# Nanobody variants against a MarR family regulator

A bulky tryptophan on one helix marks out this site, which also includes histidines, glutamates and arginines. The target is a MarR family DNA-binding transcriptional regulator from Microbacteriaceae.

Target: MSESVDDWPLGRLLSMAARLVEHSWNDALEQRGLTHAGLIALHFLDAGPLNQTELARSARVENQTMSRTVERLEREGLVRREADPRDRRRQIVSRTEAGTAAWASTRDLEAELFPRLEHPDHLRAQLIEIIHRSSEGRW

Starting nanobody: QVQLQESGGGLVQPGGSLRLSCAASGSTFFIYDMGWYRQAPGKQRELVAAITSGGSTDYADSVKGRFTISRDNAKNTVYLQMNSLKPEDTAVYYCTALFTPFLYGYWGQGTQVTVSS

Predicted structure:
Amino acid sequence: MSESVDDWPLGRLLSMAARLVEHSWNDALEQRGLTHAGLIALHFLDAGPLNQTELARSARVENQTMSRTVERLEREGLVRREADPRDRRRQIVSRTEAGTAAWASTRDLEAELFPRLEHPDHLRAQLIEIIHRSSEGRW
Amino acid sequence: QVQLQESGGGLVQPGGSLRLSCAASGSTFFIYDMGWYRQAPGKQRELVAAITSGGSTDYADSVKGRFTISRDNAKNTVYLQMNSLKPEDTAVYYCTALFTPFLYGYWGQGTQVTVSS
């Protein structure tokens, strides 16, 4: 199949470009032992420990998903789990020093990974216009 | 960088009302999912209310029917209207913002709410 991206409508081009950039960002997270869900969990833990059920609710994922996420983060040394003294059937999750550093390391990652473009200011202006027009519901 | 500043906390009697505000710096407020958390001394922080960038809301069971979260994108502000306050609502209330693509997340510094006679 020989369909060229040069022939794609702007909406398709935008969708594909966003997916490829996010894929590169997710790959960089994986190299750091993180997943998308793991980074969301580290965000909510920034303000202090949470039990695992509350963490799942905050991240809007099911308990099973958060359990797997926390297990991975713990394996990577980014969080630790302790029994909740008020309800021993629950786990309290807290961010380690390494988890804090891992969260911090992602703050500039998007900018480092974004492709270098010939005319970035033109693209920036058009993307901002698209965002504003599309979020205002101009139909 | 988004900075969040809470205001509107204070001392109130049981049964009273308060309205918390969280003002966001920057021009991109409308893309964030926003939320309110609270933490009493010696207790775990808990979700109080959340509102997505699209306006969908969620509430903790303990505040449902008494608290209302809302947002004003023109003013870059999220609000928490707290009615029928009880002593157990006493806590520091924190605002949070999350943008899930590339996972930009921020917390405010907190505002104290005290419900006491």

All structures are computed, and each effect reflects how a prediction model scores the interface, not a measurement. Numbering is sequential along each chain, without an antibody scheme. Mutations are always in the nanobody, and the parent is the best design so far.

## Variant 1

Problem: What happens with Thr28Ile in CDR1, plus Pro101Phe and Gly105Leu in CDR3?

Solution: The variant ranks lower. In the parent, Thr28 has no stable contact, Pro101 grazes target Glu22, and Gly105 grazes target His43 and Trp103. With three larger side chains, the model cannot place the nanobody reliably, and no single mutation can be blamed.

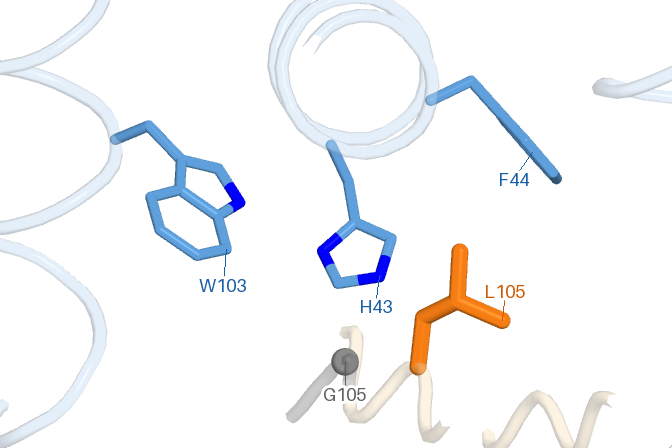
Gly105Leu, with the old residue gray, the new one orange, and target His43, Phe44 and Trp103 blue. These views use one predicted model apiece and draw its polar contacts as dashes; the text goes by what most predictions agree on, which may be fewer bonds.

## Variant 2

Problem: How does Pro101Leu fare alone?

Solution: Predicted binding is weaker, and the pose becomes uncertain. Proline's faint contact with target Glu22 hardly explains this. Its ring restricts the backbone, so it may help shape CDR3.

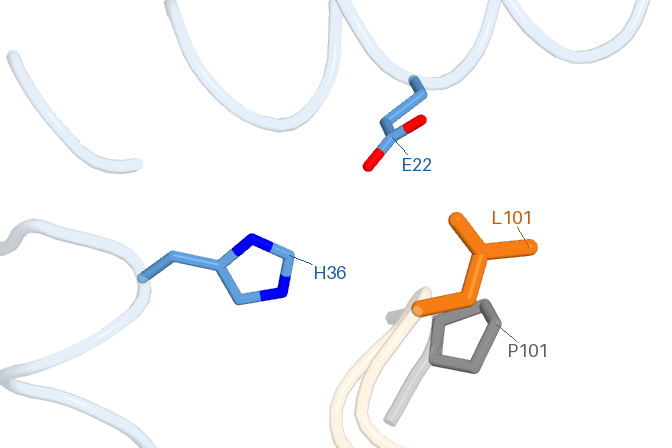
Pro101Leu with target Glu22 and His36.

## Variant 3

Problem: What follows from Phe30Gln in CDR1 and Phe102Arg in CDR3?

Solution: The pair is predicted to weaken binding. Phe30 lies against target Ile131 and Ser135, and Phe102 against target Val21, Glu22, Trp25 and Glu110. Polar replacements probably sacrifice this aromatic packing, though no dependable pose emerges to show it.

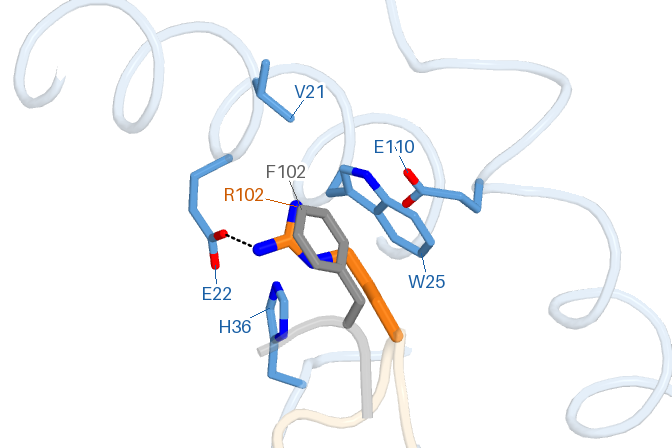
Phe102Arg with target Val21, Glu22, Trp25 and Glu110.

## Variant 4

Problem: What do Thr100Ser, Phe102Leu and Tyr104His do together in CDR3?

Solution: This variant is inferior by the score, and its placement is unresolved. Thr100 only brushes target His36, so the likelier costs are losing the Phe102 ring beside target Trp25 or the Tyr104 hydrogen bond to target Glu110.

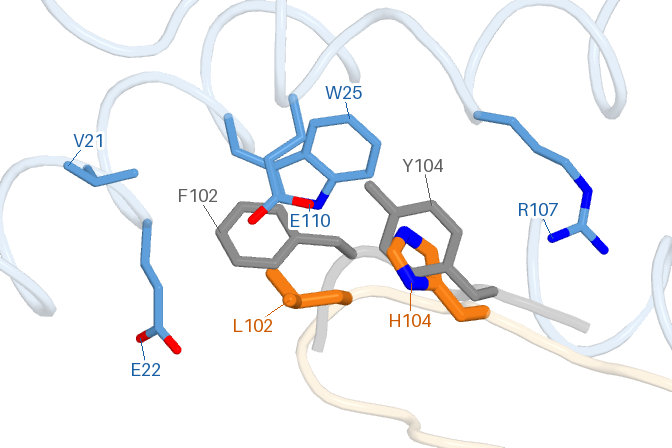
Phe102Leu and Tyr104His with target Trp25, Arg107 and Glu110.

## Variant 5

Problem: How do Asp33Leu, Tyr59Leu and Thr96Ala, one in each CDR, compare with the parent?

Solution: They rank lower, with no trustworthy pose. Asp33 has no regular partner, and Tyr59 bonds to target Arg57 through its backbone, which leucine could also do. Alanine cannot make Thr96's hydroxyl bond to target His43, a plausible but unisolated cause.

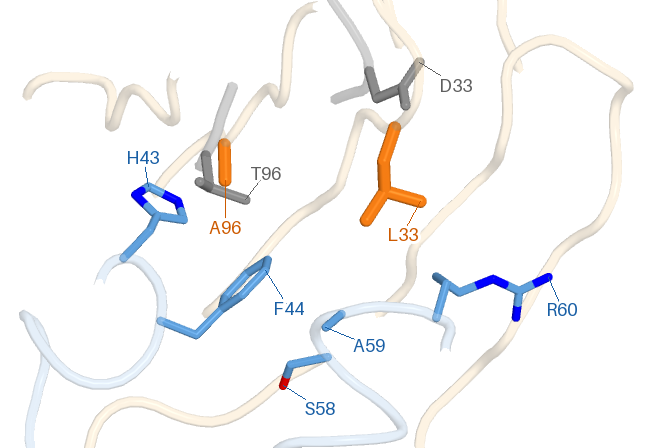
Asp33Leu and Thr96Ala with target His43, Phe44, Ser58 and Arg60.

## Variant 6

Problem: What is the effect of Thr52Phe in CDR2 with Phe102Ile?

Solution: Predicted binding weakens, and the docking is uncertain. Thr52 scarcely reaches target Arg60, whereas Phe102 is well packed. Isoleucine is hydrophobic but may fit poorly against target Trp25, though the new ring at 52 could also contribute.

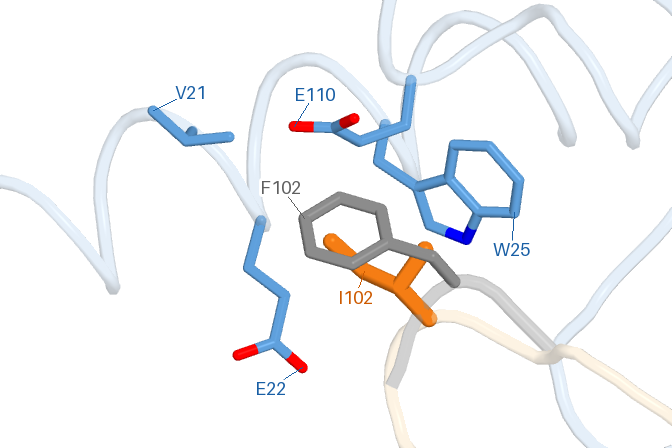
Phe102Ile with target Val21, Glu22, Trp25 and Glu110.

## Variant 7

Problem: How does Phe102Asn perform by itself?

Solution: It ranks lower, again without a reliable pose. This time position 102 is isolated. A short polar amide probably cannot cover the surface that phenylalanine occupies between target Val21, Glu22, Trp25 and Glu110.

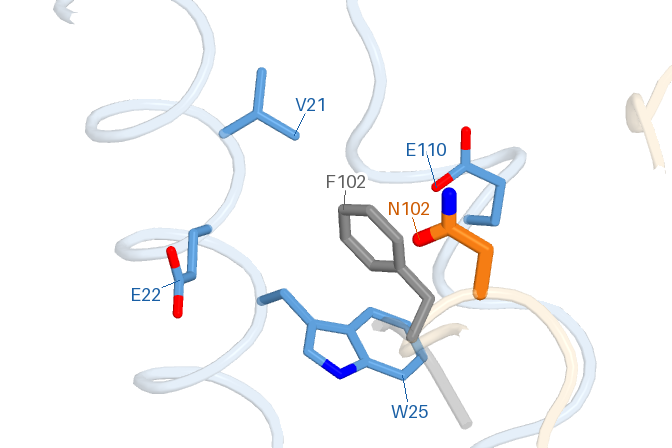
Phe102Asn with target Val21, Glu22, Trp25 and Glu110.

## Variant 8

Problem: What comes of Thr52Leu in CDR2 and Leu103Ser in CDR3?

Solution: The pair is predicted to strengthen binding and becomes the parent. Leu52 packs on target Arg60, which threonine hardly reached. Ser103 keeps leucine's contacts with target Leu39 and Ile40, while replacing packing on His36 with a hydrogen bond.

Nearby, Tyr104 gains packing on target Trp25 and Glu110, and the Gly105 backbone bonds to target Arg107, although Phe102 loses target Val21 and Glu22. Either mutation could account for the improvement.

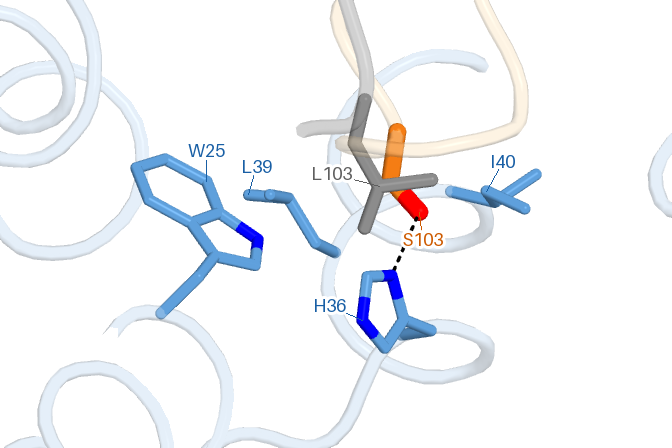
Leu103Ser with target Trp25, His36, Leu39 and Ile40.

## Variant 9

Problem: What results from Ile31Thr in CDR1, with Phe102Tyr and Tyr106Leu in CDR3?

Solution: Predicted binding is far weaker, and no convincing pose forms. Ile31 has no lasting contact, Phe102 packs on target Trp25 and Glu110, and Tyr106 skims target His43 and Arg107. Since tyrosine preserves the ring at 102, these contacts leave the large drop unexplained.

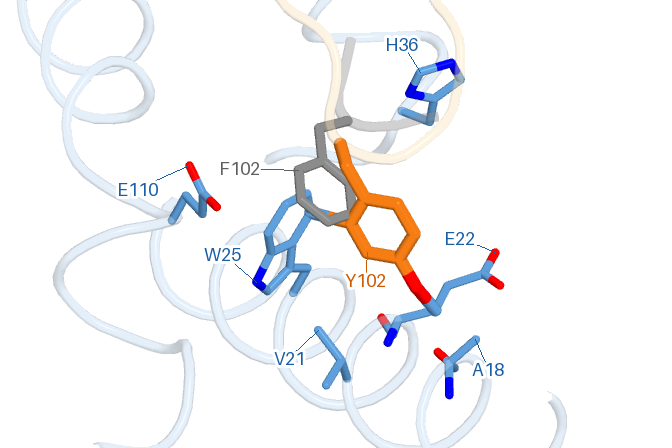
Phe102Tyr with target Glu22, Trp25 and Glu110.

## Variant 10

Problem: How does Tyr104Lys change the ranking?

Solution: The variant ranks lower. Tyrosine packs on target Trp25 and Glu110 and hydrogen-bonds to the latter. Lysine instead bonds to the backbone of target Arg107, forming no salt bridge with Glu110. Thr100 gains a backbone bond to target His36, but Ser103 loses target Ile40. The lost packing may outweigh the new bonds.

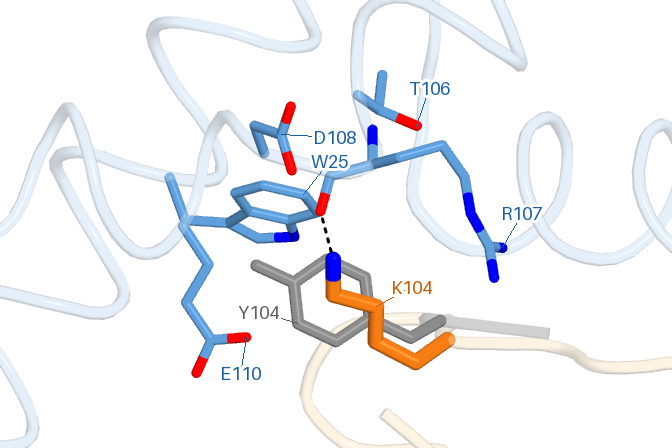
Tyr104Lys with target Trp25, Arg107 and Glu110.

## Variant 11

Problem: What do Phe29Gly in CDR1, and Leu98Ala and Ser103Thr in CDR3, do together?

Solution: They are far inferior by the score. Position 29 has no steady partner before or after. Ala98 loses leucine's packing on target Ile40, and Thr103 loses serine's contacts with target His36, Leu39 and Ile40.

The nanobody shifts, separating Tyr104 from target Glu110 and Leu52 from target Arg60. New contacts, including a salt bridge from Asp33 to that arginine, apparently cannot compensate.

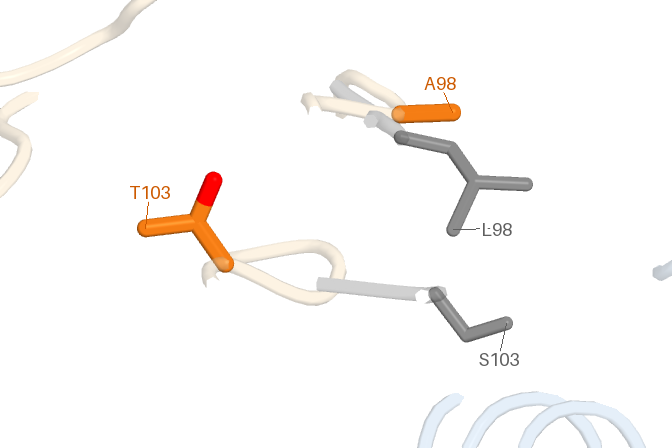
Ser103Thr and Leu98Ala, with the old binder laid onto the new pose and no target residue near enough to draw.

## Variant 12

Problem: What is the outcome of Gly105Pro in CDR3?

Solution: It ranks far lower, and the model settles on no clear pose. The Gly105 backbone hydrogen-bonds to target Arg107. Proline adds bulk and restricts backbone angles, either of which could disrupt that close approach.

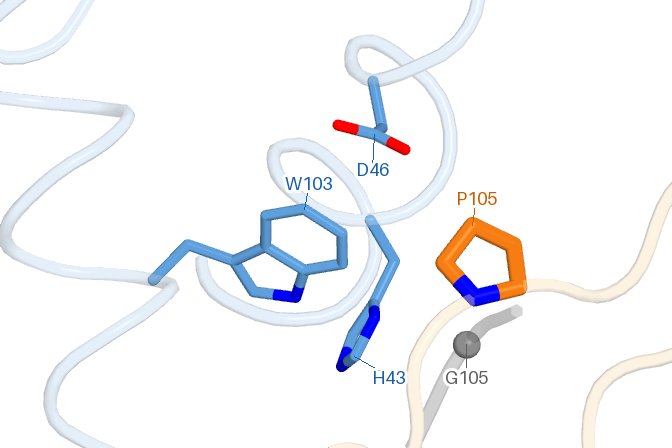
Gly105Pro with target His43, Asp46 and Trp103.

## Variant 13

Problem: How does Tyr104Gln compare with the parent?

Solution: It is superior by the score and is carried forward. Glutamine gives up tyrosine's contacts with target Glu110 but still packs on target Trp25, adding hydrogen bonds to target Arg107 and the target Thr106 backbone. Unlike lysine, its neutral amide both donates and accepts hydrogen bonds, which may suit this spot.

Elsewhere, Phe30 reaches target Trp139 and Phe102 regains target Glu22, while framework Glu46 comes close to the like-charged target Glu54.

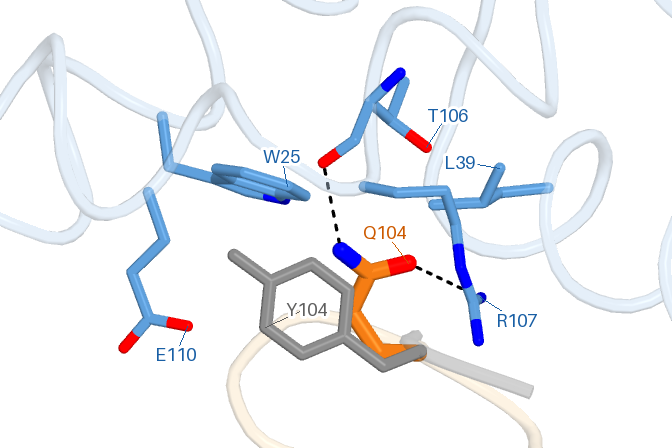
Tyr104Gln with target Trp25, Thr106, Arg107 and Glu110.

## Variant 14

Problem: What does Phe102Arg do alone in this parent?

Solution: It is predicted to weaken binding greatly. Arginine still packs on target Trp25 and forms a salt bridge with target Glu110, and Glu46 no longer sits near target Glu54. However, phenylalanine's packing on target Glu22 and Glu110 disappears, as does its backbone bond to Trp25. The ring's fit seems to matter more than complementary charge.

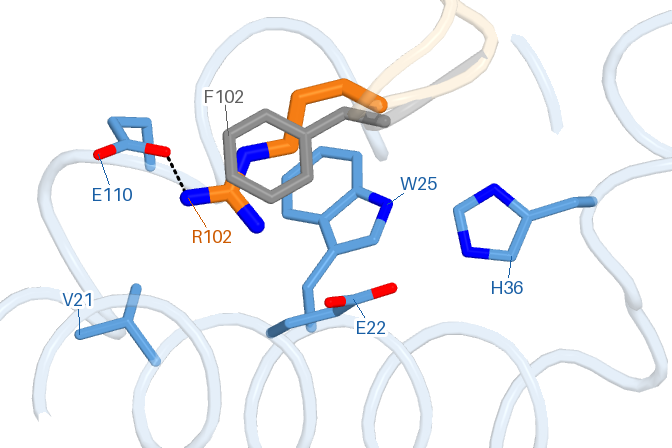
Phe102Arg with target Glu22, Trp25 and Glu110.

## Variant 15

Problem: How does Gly105Leu fare as a single mutation?

Solution: Predicted binding is much weaker, with no credible placement. Leucine could in principle keep the backbone bond to target Arg107. Its result, like proline's, suggests that the position needs glycine's small size or backbone freedom.

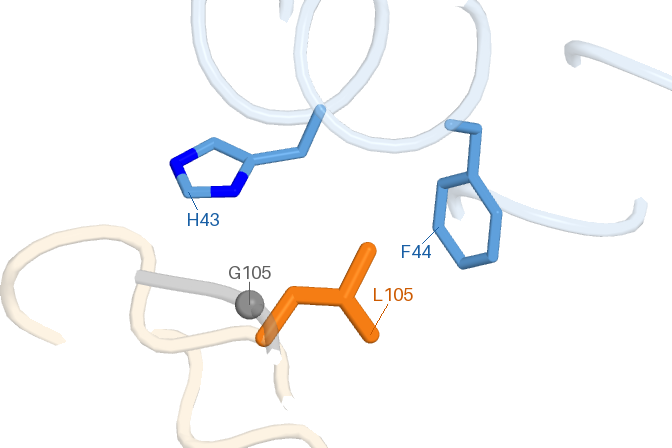
Gly105Leu with target His43 and Phe44.

## Variant 16

Problem: What follows from Ala50Tyr in CDR2, with Phe102Tyr and Tyr106Trp in CDR3?

Solution: The variant ranks higher and becomes the parent. Tyr50 packs on target Arg60, which alanine only grazed, while Asp58 loses its packing there. Tyr102 retains phenylalanine's contacts with target Glu22, Trp25 and Glu110. Trp106 merely brushes target His43 and Arg107, whereas tyrosine packed on that arginine.

The like-charge approach of Glu46 to target Glu54 also disappears. No mutation earns individual credit, but tyrosine at 102, also present in variant 9, is tolerated in this setting.

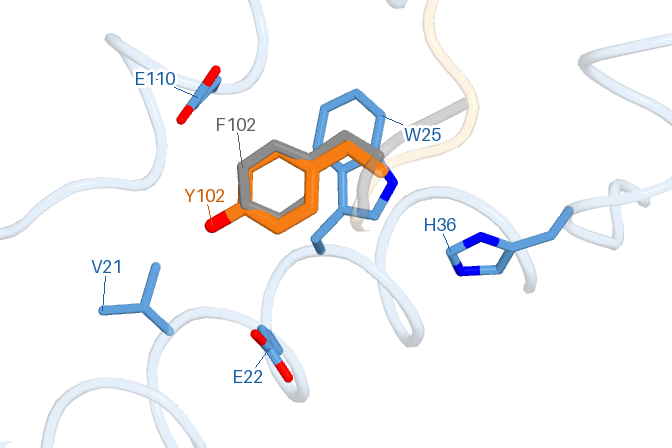
Phe102Tyr with target Glu22, Trp25 and Glu110.

## Variant 17

Problem: What is the effect of Leu98Ser in CDR3?

Solution: The variant is far inferior by the score, and its pose is uncertain. Leu98 packs on target Ile40, a hydrophobic contact that small, polar serine probably cannot replace. This agrees with variant 11, which shortened the same side chain among other changes.

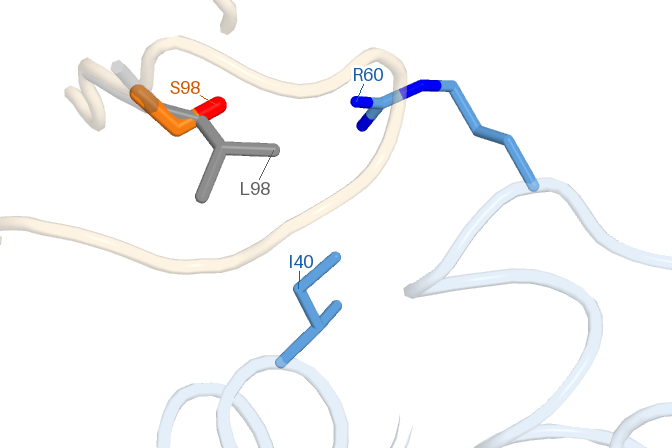
Leu98Ser, laid onto the parent's pose, with target Ile40 and Arg60.

## The resulting design

Variant 16 is the best overall, ranking far above the start with a confidently predicted interface. It carries Ala50Tyr, Thr52Leu, Phe102Tyr, Leu103Ser, Tyr104Gln and Tyr106Trp.

Final nanobody: QVQLQESGGGLVQPGGSLRLSCAASGSTFFIYDMGWYRQAPGKQRELVAYILSGGSTDYADSVKGRFTISRDNAKNTVYLQMNSLKPEDTAVYYCTALFTPYSQGWWGQGTQVTVSS

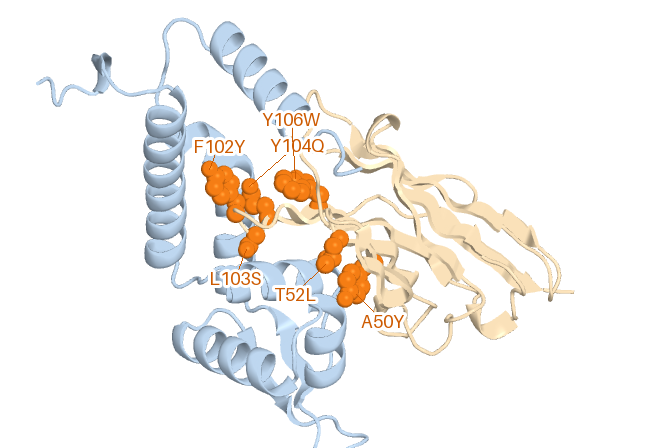
The final complex, with the target pale blue, the nanobody pale orange, and side chains that differ from the start as orange spheres.

## What this target wants from a binder

The predictions favor a CDR3 that combines packing with neutral hydrogen bonding. They support an aromatic ring at 102 against target Glu22, Trp25 and Glu110, hydrophobic leucine at 98 against target Ile40, glutamine at 104 between target Trp25 and Thr106, and glycine at 105 for backbone contact with target Arg107. Pro101 appears worth keeping too.

With less direct evidence, they favor small hydroxyl side chains at 96 and 103, bonding to target His43 and His36 respectively, and larger side chains at 50 and 52 near target Arg60. Phe29 and Phe30 cover target Ile128 and Ile131. Framework residues Tyr37, Gln44, Arg45 and Trp107, never mutated here, engage the target's stretch from His43 to Ser58.

The predictions disfavor positive charge at 102 or 104 despite the nearby target glutamate, replacing the ring at 102 with a non-aromatic side chain, shrinking Leu98, and putting leucine or proline at 105.